# Fitting a minibinder to the putative HNH nuclease YajD

This site on YajD, a putative HNH nuclease from Clostridium, mixes oily side chains with a loop rich in charge. A binder must cover the former without stranding the polar groups, which need either water or a partner.

Target sequence: MAILYKCRRRGCMKLAEEDSKYCSLHKDIELQRYKEYKRNKRNDKEYKKVNDFYNTKEWTRLRDLMRSEYLGMCVVCWAKDKIEMLHTIHHVEEVRDNFDRRLDASNLIGLCSSCHKRVHDEYKKGVQQKKNMQKILFGLIRKFGEEFKRNTGGV

Starting minibinder, 92 residues: MKLEKESEMEGVRIKLEIDLDKGYAEATSLEPISLEKIEKIAKKLADMPSFMRIIALKLKGKEPDEEILKIVKKIYEKHKKKYKIKAIKILN

Backbone model:
């Protein structure tokens, strides 16, 4: 008994194939575009270096620790007096831009999907907007840490 | 380590108390809360990191009823194998 869904490509009115998010036409096109994109990025020397890092056990351990350090919360939402669960541990200075800080906990912030997208949108706007957002995020990391100390008796 | 924060979650004022040493989190609603909001909050807390073992919900001025307990049990059963959560409790 199959449930039929619309092709998820924006503007497409055809039905998705039984085991796919897309109709037959868009399924093949999107897969090939995705494969070519990934191949080109993986052959880039800088991209390979970054990709290899994200597959290390050192990163996995640090990421999991940082999720616990941020109590599973999005720090941006916390600063706005809202509790949202983090989705990503984000490098404020991106790994490609500063490889030496890739395992630096002070460079890591927990973000929900919405805030993570907003941060990347700001990074895309230009160098100054990226630096401004990074300054804000570093400030939030520091503020979260200070709140943490007060809540534990000010050690 | 014990942490306390009053904040908004799913549009509801809550007090979140976390005891990291015990893996215990308690969310107390500070205003009337709908069944829909109880479910959304419980789901979010059940997705907390692996350090959480027990999640407690304290519904201000409201005794647990059968419908609330069914919701909490369903969320617990879905998450217990994926995470190390040992219990999701309704207090009060």
């Amino acid at each position: 008994m199959a449930i039929l869904y619309k092709c998820r490509r924006r503007g497409c009115m055809k039905l998705a194939e039984e085991d796919s998010k897309y109709c037959s036409l868009h399924k093949d096109i999107e897969l090939q575009r995705y494969k070519e994109y990934k191949r080109n990025k993986r052959n880039d020397k800088e991209y390979k270096k970054v990709n290899d890092f994200y597959n290390t056990k050192e990163w996995t351990r640090l990421r999991d620790l940082m999720r616990s350090e941020y109590l599973g919360m999005c720090v941006v939402c916390w600063a706005k007096d809202k509790i949202e669960m983090l989705h990503t541990i984000h490098h404020v200075e991106e790994v490609r831009d500063n490889f030496d800080r890739r395992l630096d906990a002070s460079n890591l912030i927990g973000l929900c999907s919405s805030c993570h997208k907003r941060v990347h949108d700001e990074y895309k706007k230009g160098v100054q907007q990226k630096k401004n957002m990074q300054k804000i995020l570093f400030g939030l990391i520091r503020k979260f840490g200070e709140e943490f100390k007060r809540n534990t008796g000010g050690v | 380590m014990k942490l306390e924060k009053e904040s908004e979650m799913e549009g509801v004022r809550i007090k979140l108390e976390i005891d990291l040493d015990k893996g215990y989190a308690e969310a107390t609603s500070l205003e009337p809360i709908s069944l829909e909001k109880i479910e959304k909050i419980a789901k979010k807390l059940a997705d907390m990191p692996s350090f959480m073992r027990i999640i407690a919900l304290k519904l201000k001025g409201k005794e647990p009823d059968e419908e609330i307990l069914k919701i909490v049990k369903k969320i617990y059963e879905k998450h217990k194998k994926k995470y190390k959560i040992k219990a999701i409790k309704i207090l009060n």

Initially, the binder's first strand runs along the target's Asp81–Ile83 loop, while other binder residues cover the target's Leu71, Trp78 and Phe148. Each variant makes replacements in the working design, the best binder so far. All structures and outcomes here, however plausible, are computed rather than measured.

## 1. Lys2Tyr + Met9Val

Does Lys2Tyr + Met9Val improve binding, or is it a liability?

Prediction: It's a liability, and the starting design stays.

In the binder's first strand, Lys2 only grazes target Asn151 and Thr152, whereas Met9 rests on target Ile83. Valine may be too short to preserve that contact, but the variant cannot be placed reliably, and either replacement could be responsible.

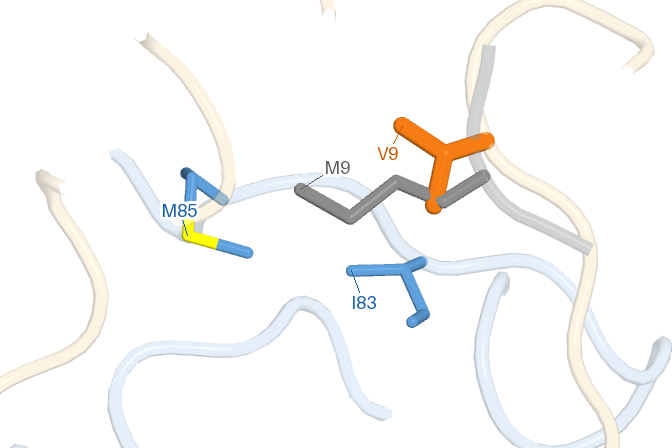
Met9Val, with the old side chain in gray, the new in orange, and target Ile83 and Met85 in blue. In every panel, a dashed line is a polar contact in that particular model; the text goes by what most predictions agree on, which may be fewer bonds.

## 2. Lys2Arg + Arg13Ala

Would the Lys2Arg + Arg13Ala variant bind less well than the working design?

Prediction: Yes, far less well, so neither replacement is kept.

Arginine preserves the charge at peripheral position 2. Alanine, however, cannot make the salt bridge from second-strand Arg13 to target Asp81. That loss seems the likelier cause, though no dependable structure confirms it.

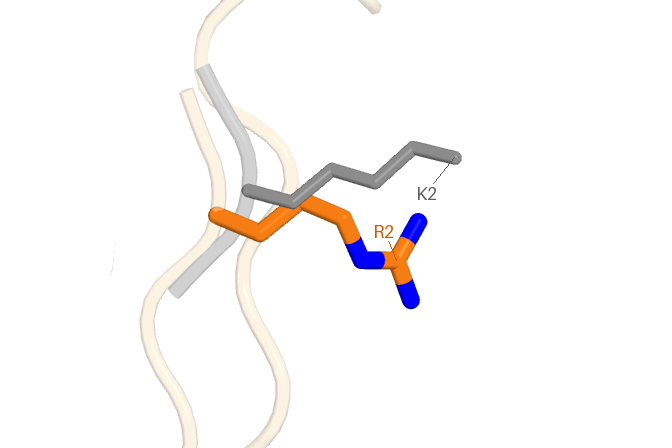
Lys2Arg, with no target residue near enough to draw.

## 3. Leu3Ile + Ser7His

Relative to the working design, would Leu3Ile + Ser7His be expected to raise or lower binding?

Prediction: Lower it sharply, most likely. Both are dropped.

On the first strand, Leu3 lies against target Phe148. Ser7 touches target Ile83 and hydrogen-bonds to the backbone of Asp81 and Lys82. A histidine ring might crowd this close approach, although the new contacts are uncertain.

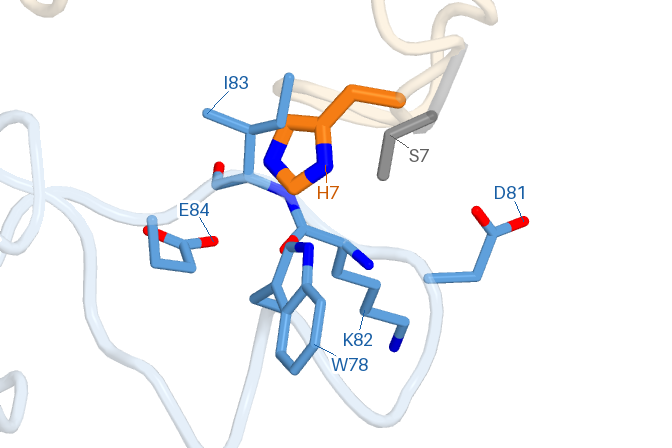
Ser7His laid onto the earlier pose, beside target Trp78 and Asp81 through Glu84.

## 4. Glu6Lys + Glu8Asp

Does Glu6Lys + Glu8Asp help binding, or hinder it?

Prediction: It hinders binding and is set aside.

Glu6 only brushes target Asp81. Glu8 pairs its backbone with those of target Asp81 and Ile83 and leans on Lys82. Aspartate keeps the charge but suits strands less well, so it may unsettle that pairing. The variant's placement is unresolved.

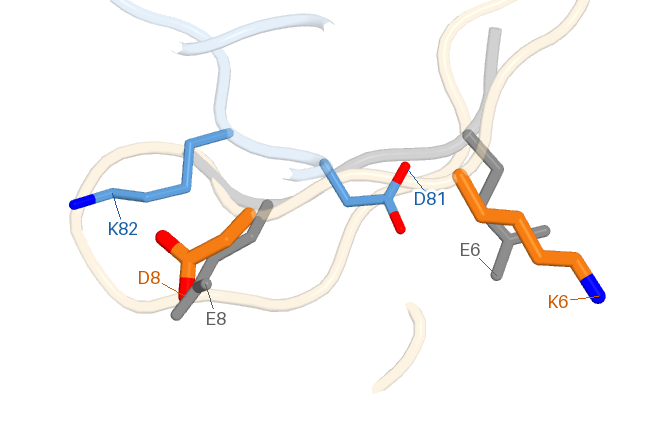
Glu6Lys + Glu8Asp near target Asp81 and Lys82.

## 5. Ser7Thr + Leu20Tyr

Would Ser7Thr + Leu20Tyr bind less well than the working design?

Prediction: Yes, less well, so Ser7 and Leu20 remain.

Threonine adds a methyl group where Ser7 meets the target loop's backbone. Tyrosine puts a large, hydroxyl-tipped ring where Leu20, in a binder loop, nestles against target Leu71 and Phe148. Either could cause crowding, but there is no trustworthy complex to inspect.

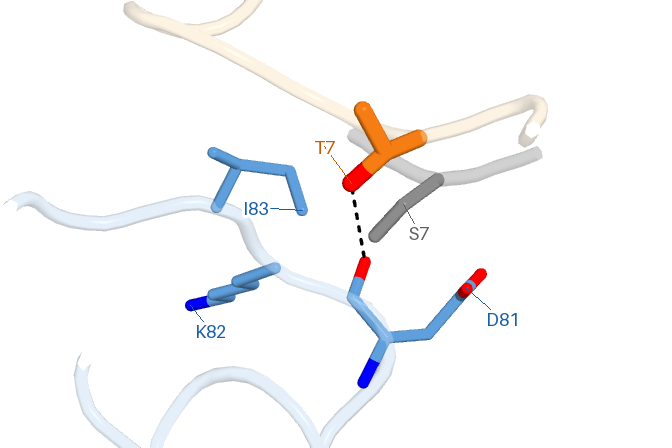
Ser7Thr beside target Asp81, Lys82 and Ile83.

## 6. Glu6His + Lys44Trp

Should Glu6His + Lys44Trp raise or lower binding relative to the working design?

Prediction: Lower it, most likely, and the pair is discarded.

Glu6 has little contact to lose, but Lys44, on the binder's first helix, forms a salt bridge with target Glu84 and touches Met85. Tryptophan offers bulk without the complementary charge, a plausible cost even though its position is uncertain.

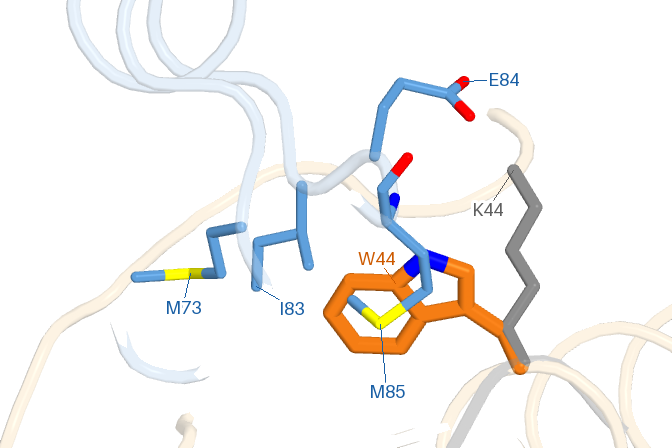
Lys44Trp overlaid on the earlier pose, with target Met73, Ile83, Glu84 and Met85.

## 7. Lys44Leu + Phe51Leu

Does Lys44Leu + Phe51Leu improve binding, or is it a liability?

Prediction: It's a serious liability, and neither is retained.

Target Glu84 again loses its charged partner. The binder also gives up the loop ring of Phe51, which covers target Ser68 and Leu71. Both losses may matter, and no convincing arrangement emerges for the variant.

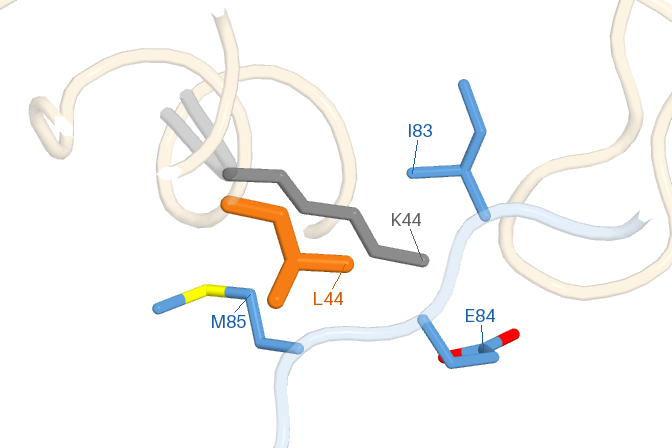
Lys44Leu near target Ile83, Glu84 and Met85.

## 8. Glu4Met + Leu20Phe

Would Glu4Met + Leu20Phe bind less well than the working design?

Prediction: Yes, less well. The starting design still stands.

First-strand Glu4 scarcely reaches target Asn151, while Leu20 sits against target Leu71 and Phe148. The new geometry is unclear. Together with the tyrosine variant, this suggests that position 20 accommodates rings poorly, though neither ring is tested alone.

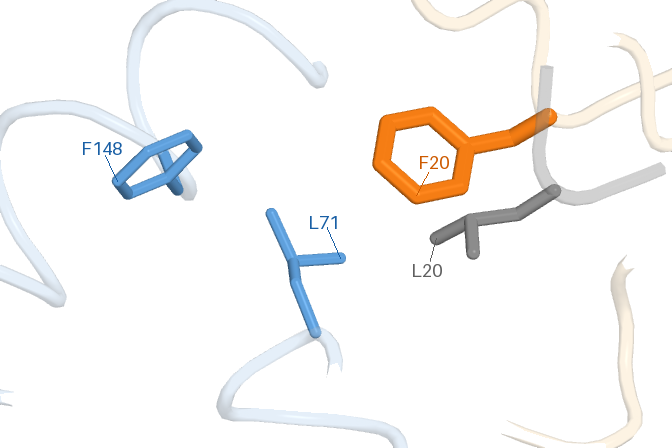
Leu20Phe with target Leu71 and Phe148.

## 9. Glu6Ile + Pro49Leu

Would Glu6Ile + Pro49Leu be expected to raise or lower binding?

Prediction: Raise it, most likely. This becomes the working design.

Ile6, like the glutamate before it, only skims target Asp81. In a binder loop, Pro49 touches target Ser68, Leu71 and Gly72, whereas Leu49 concentrates on Leu71. Binder Asp47 gains a backbone hydrogen bond to target Arg67 and takes over from Lys44 against target Met85, and binder Ser7 now packs against Asp81.

Removing proline may let the loop settle, and isoleucine may favor the strand, but their contributions cannot be separated.

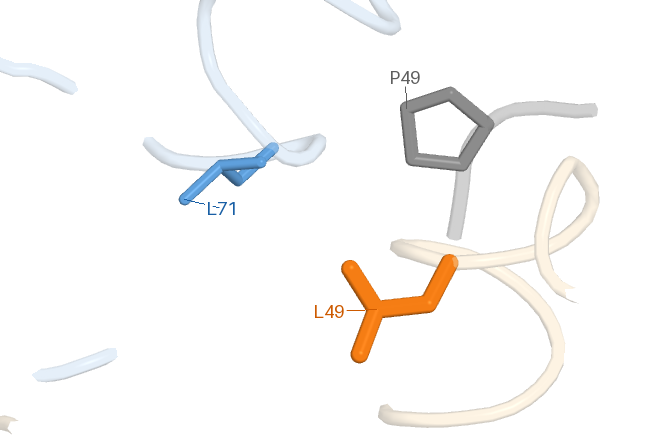
Pro49Leu beside target Leu71, with the old binder laid onto the new pose.

## 10. Asp47Trp + Phe51Tyr

Is Asp47Trp + Phe51Tyr an aid to binding, or a liability?

Prediction: A large liability, so both are dropped.

Tryptophan greatly enlarges helix residue 47, which already meets target Arg67 and Met85. Tyrosine adds a hydroxyl to the ring against target Ser68 and Leu71. Crowding or a buried polar group could explain the result, but the variant has no reliable placement.

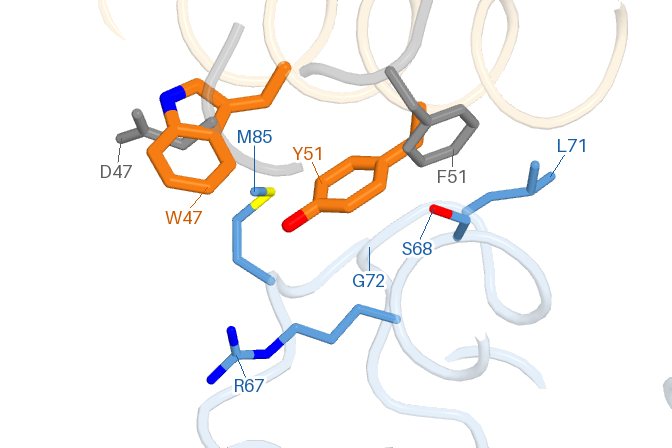
Asp47Trp + Phe51Tyr with target Arg67, Ser68, Leu71, Gly72 and Met85.

## 11. Met1Gln + Lys44Asp

Would Met1Gln + Lys44Asp bind less well than the working design?

Prediction: Yes, much less well, and it is not kept.

The binder's terminal Met1 now only grazes target Phe148, while Lys44 still pairs with target Glu84. Aspartate could turn that attraction into repulsion. The complex is uncertain, but every variant lacking Lys44 fares worse, always alongside another replacement.

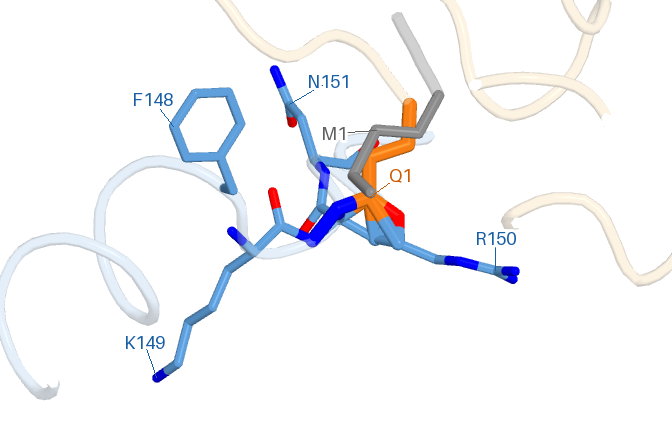
Met1Gln near target Phe148 through Asn151.

## 12. Leu3Met + Ile18Val

Relative to the working design, should Leu3Met + Ile18Val raise or lower binding?

Prediction: Raise it, most likely, and both are carried forward.

Met3 keeps leucine's contact with target Phe148 and also reaches Leu71. On the second strand, the smaller Val18 still touches Leu71. Flexible methionine and a trimmed neighbor may fit this oily patch better together, outweighing a lost hydrogen bond from binder Ser50 to target Arg67.

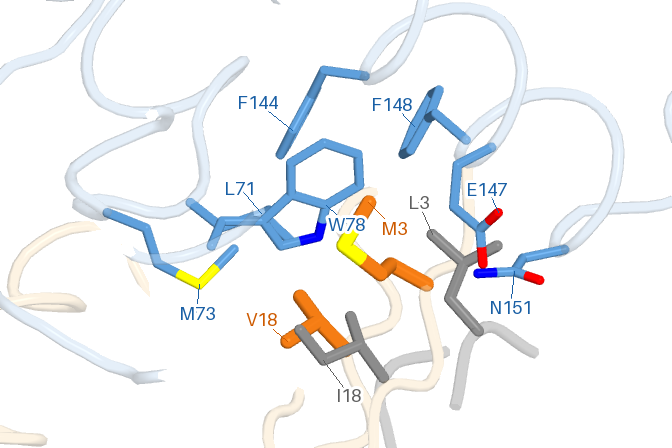
Leu3Met + Ile18Val among target residues including Leu71, Phe144 and Phe148.

## 13. Met9Ile

Does Met9Ile improve binding, or is it a liability?

Prediction: It's a major liability, so Met9 stays.

Met9 lies against target Ile83, but Ile9 makes no consistent contact with the target. Here the replacement is isolated. Along with the earlier valine, it suggests that being hydrophobic is insufficient: this position seems to need a long, unbranched side chain.

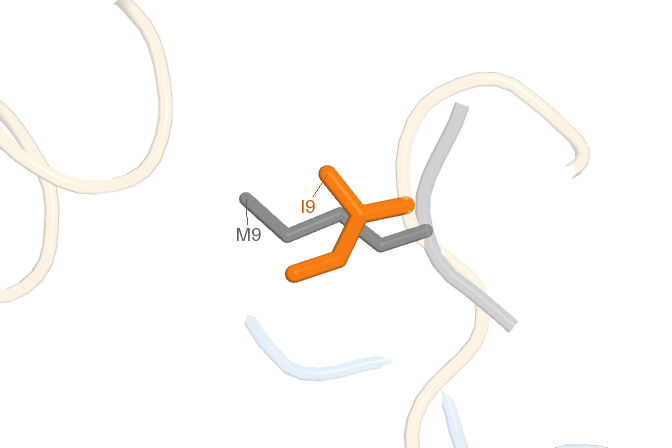
Met9Ile, with the old binder laid onto the new pose and no target residue close enough to show.

## 14. Ser7Gly

Would the Ser7Gly variant bind less well than the working design?

Prediction: No, it would bind better, and Gly7 is adopted.

Ser7 presses against target Asp81, Lys82 and Ile83, whereas glycine only brushes Asp81 and Ile83. Elsewhere, binder Met1 gains contact with target Thr152, and binder Leu20 with target Phe148. Removing a side chain may relieve crowding and let the binder seat better, consistent with the poorer histidine and threonine variants.

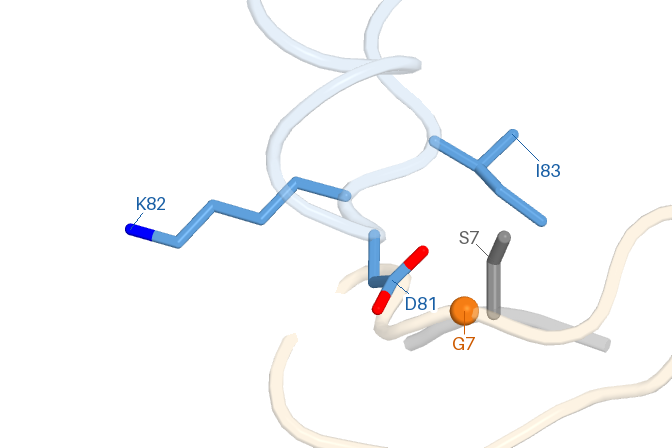
Ser7Gly alongside target Asp81, Lys82 and Ile83.

## 15. Glu4Leu + Leu16Ser

Would Glu4Leu + Leu16Ser be expected to raise or lower binding?

Prediction: Lower it, most likely. Neither is kept.

Glu4 by now makes a backbone hydrogen bond to target Asn151, which Leu4 hardly reaches. On the second strand, Leu16 covers target Ile83, while small, polar Ser16 leaves only a glancing contact. Either loss could account for the decline.

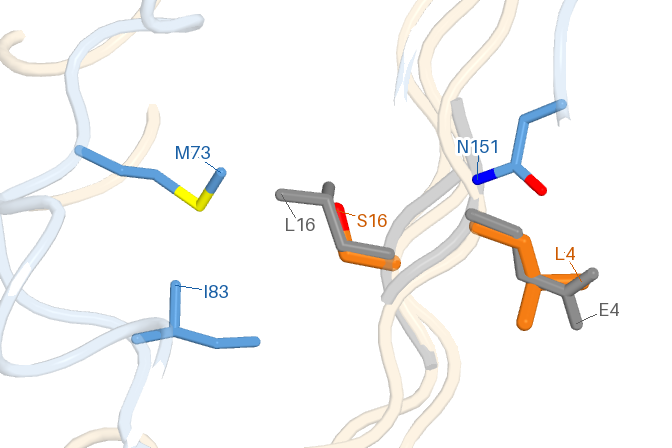
Glu4Leu + Leu16Ser with target Met73, Ile83 and Asn151.

## 16. Lys5Arg

Does Lys5Arg help binding, or hurt it?

Prediction: It hurts, so Lys5 remains.

First-strand Lys5 lies along target Trp78, hydrogen-bonds to its backbone and forms a salt bridge with Asp81. Arginine keeps all this and adds a bridge to target Glu147. However, binder Met3 loses contact with target Phe144, Val18 with Leu71, and Glu4 loses its hydrogen bond to Asn151. Accommodating the larger charged group apparently costs more than the added bridge repays.

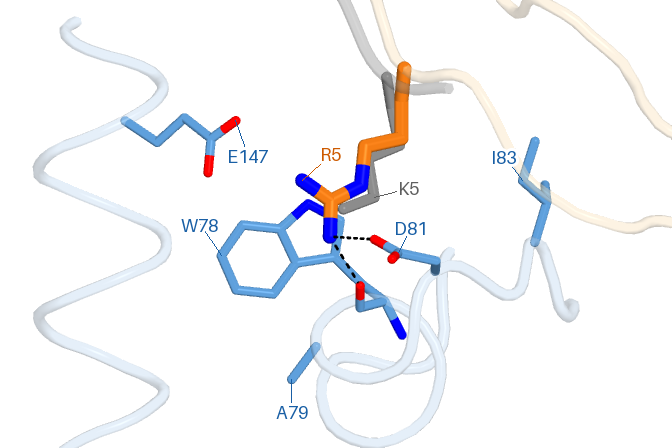
Lys5Arg among target residues including Trp78, Asp81 and Glu147.

## 17. Gly7Ile + Phe51Asn

Would Gly7Ile + Phe51Asn bind less well than the working design?

Prediction: Yes, far less well, and both are rejected.

Isoleucine puts branched bulk beside target Asp81 and Ile83, while asparagine substitutes a small amide for the ring on target Ser68 and Leu71. Crowding and lost hydrophobic cover are reasonable guesses, since the new interface cannot be modelled with confidence.

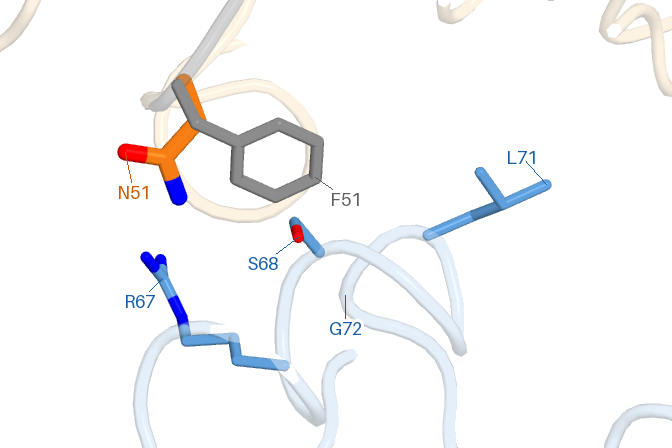
Phe51Asn laid onto the earlier pose, with target Arg67, Ser68, Leu71 and Gly72.

## What this target wants

The best design carries Leu3Met + Glu6Ile + Ser7Gly + Ile18Val + Pro49Leu. It is predicted to bind far better than the start, with a confidently modelled interface.

Final sequence: MKMEKIGEMEGVRIKLEVDLDKGYAEATSLEPISLEKIEKIAKKLADMLSFMRIIALKLKGKEPDEEILKIVKKIYEKHKKKYKIKAIKILN

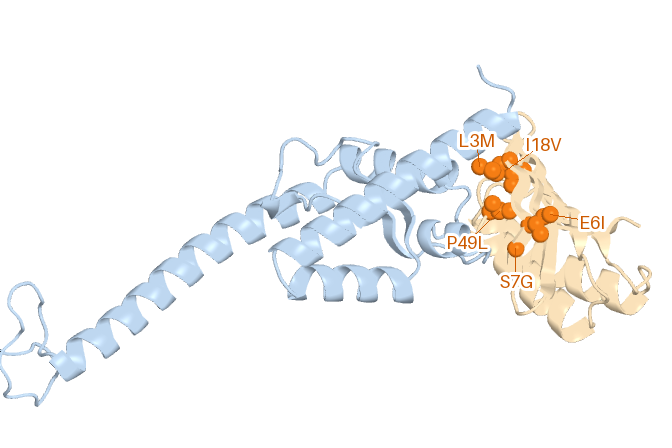
The final complex, with the target pale blue, the binder pale orange and side chains that differ from the start as orange spheres.

The predictions favor hydrophobic cover for the target's Leu71 and Phe148 patch, supplied by binder Met1, Met3, Val18, Leu20, Leu49 and Phe51. Binder Met9, Ile14, Leu16 and Met48 similarly surround target Ile83, with Met48 also reaching Gly72, Met73 and, alongside binder Asp47, Met85.

For the polar groups, they favor backbone hydrogen bonds at binder Glu4 and Glu8, and lysines at positions 5 and 44 facing target Asp81 and Glu84, respectively.

The clearest preferences, each tested alone, are glycine over serine at binder position 7, methionine over isoleucine at 9, and lysine over arginine at 5. Paired replacements argue more tentatively against bulk at 7 or 47, rings at 20, a small polar residue at 16, and giving up Arg13, Lys44 or Phe51.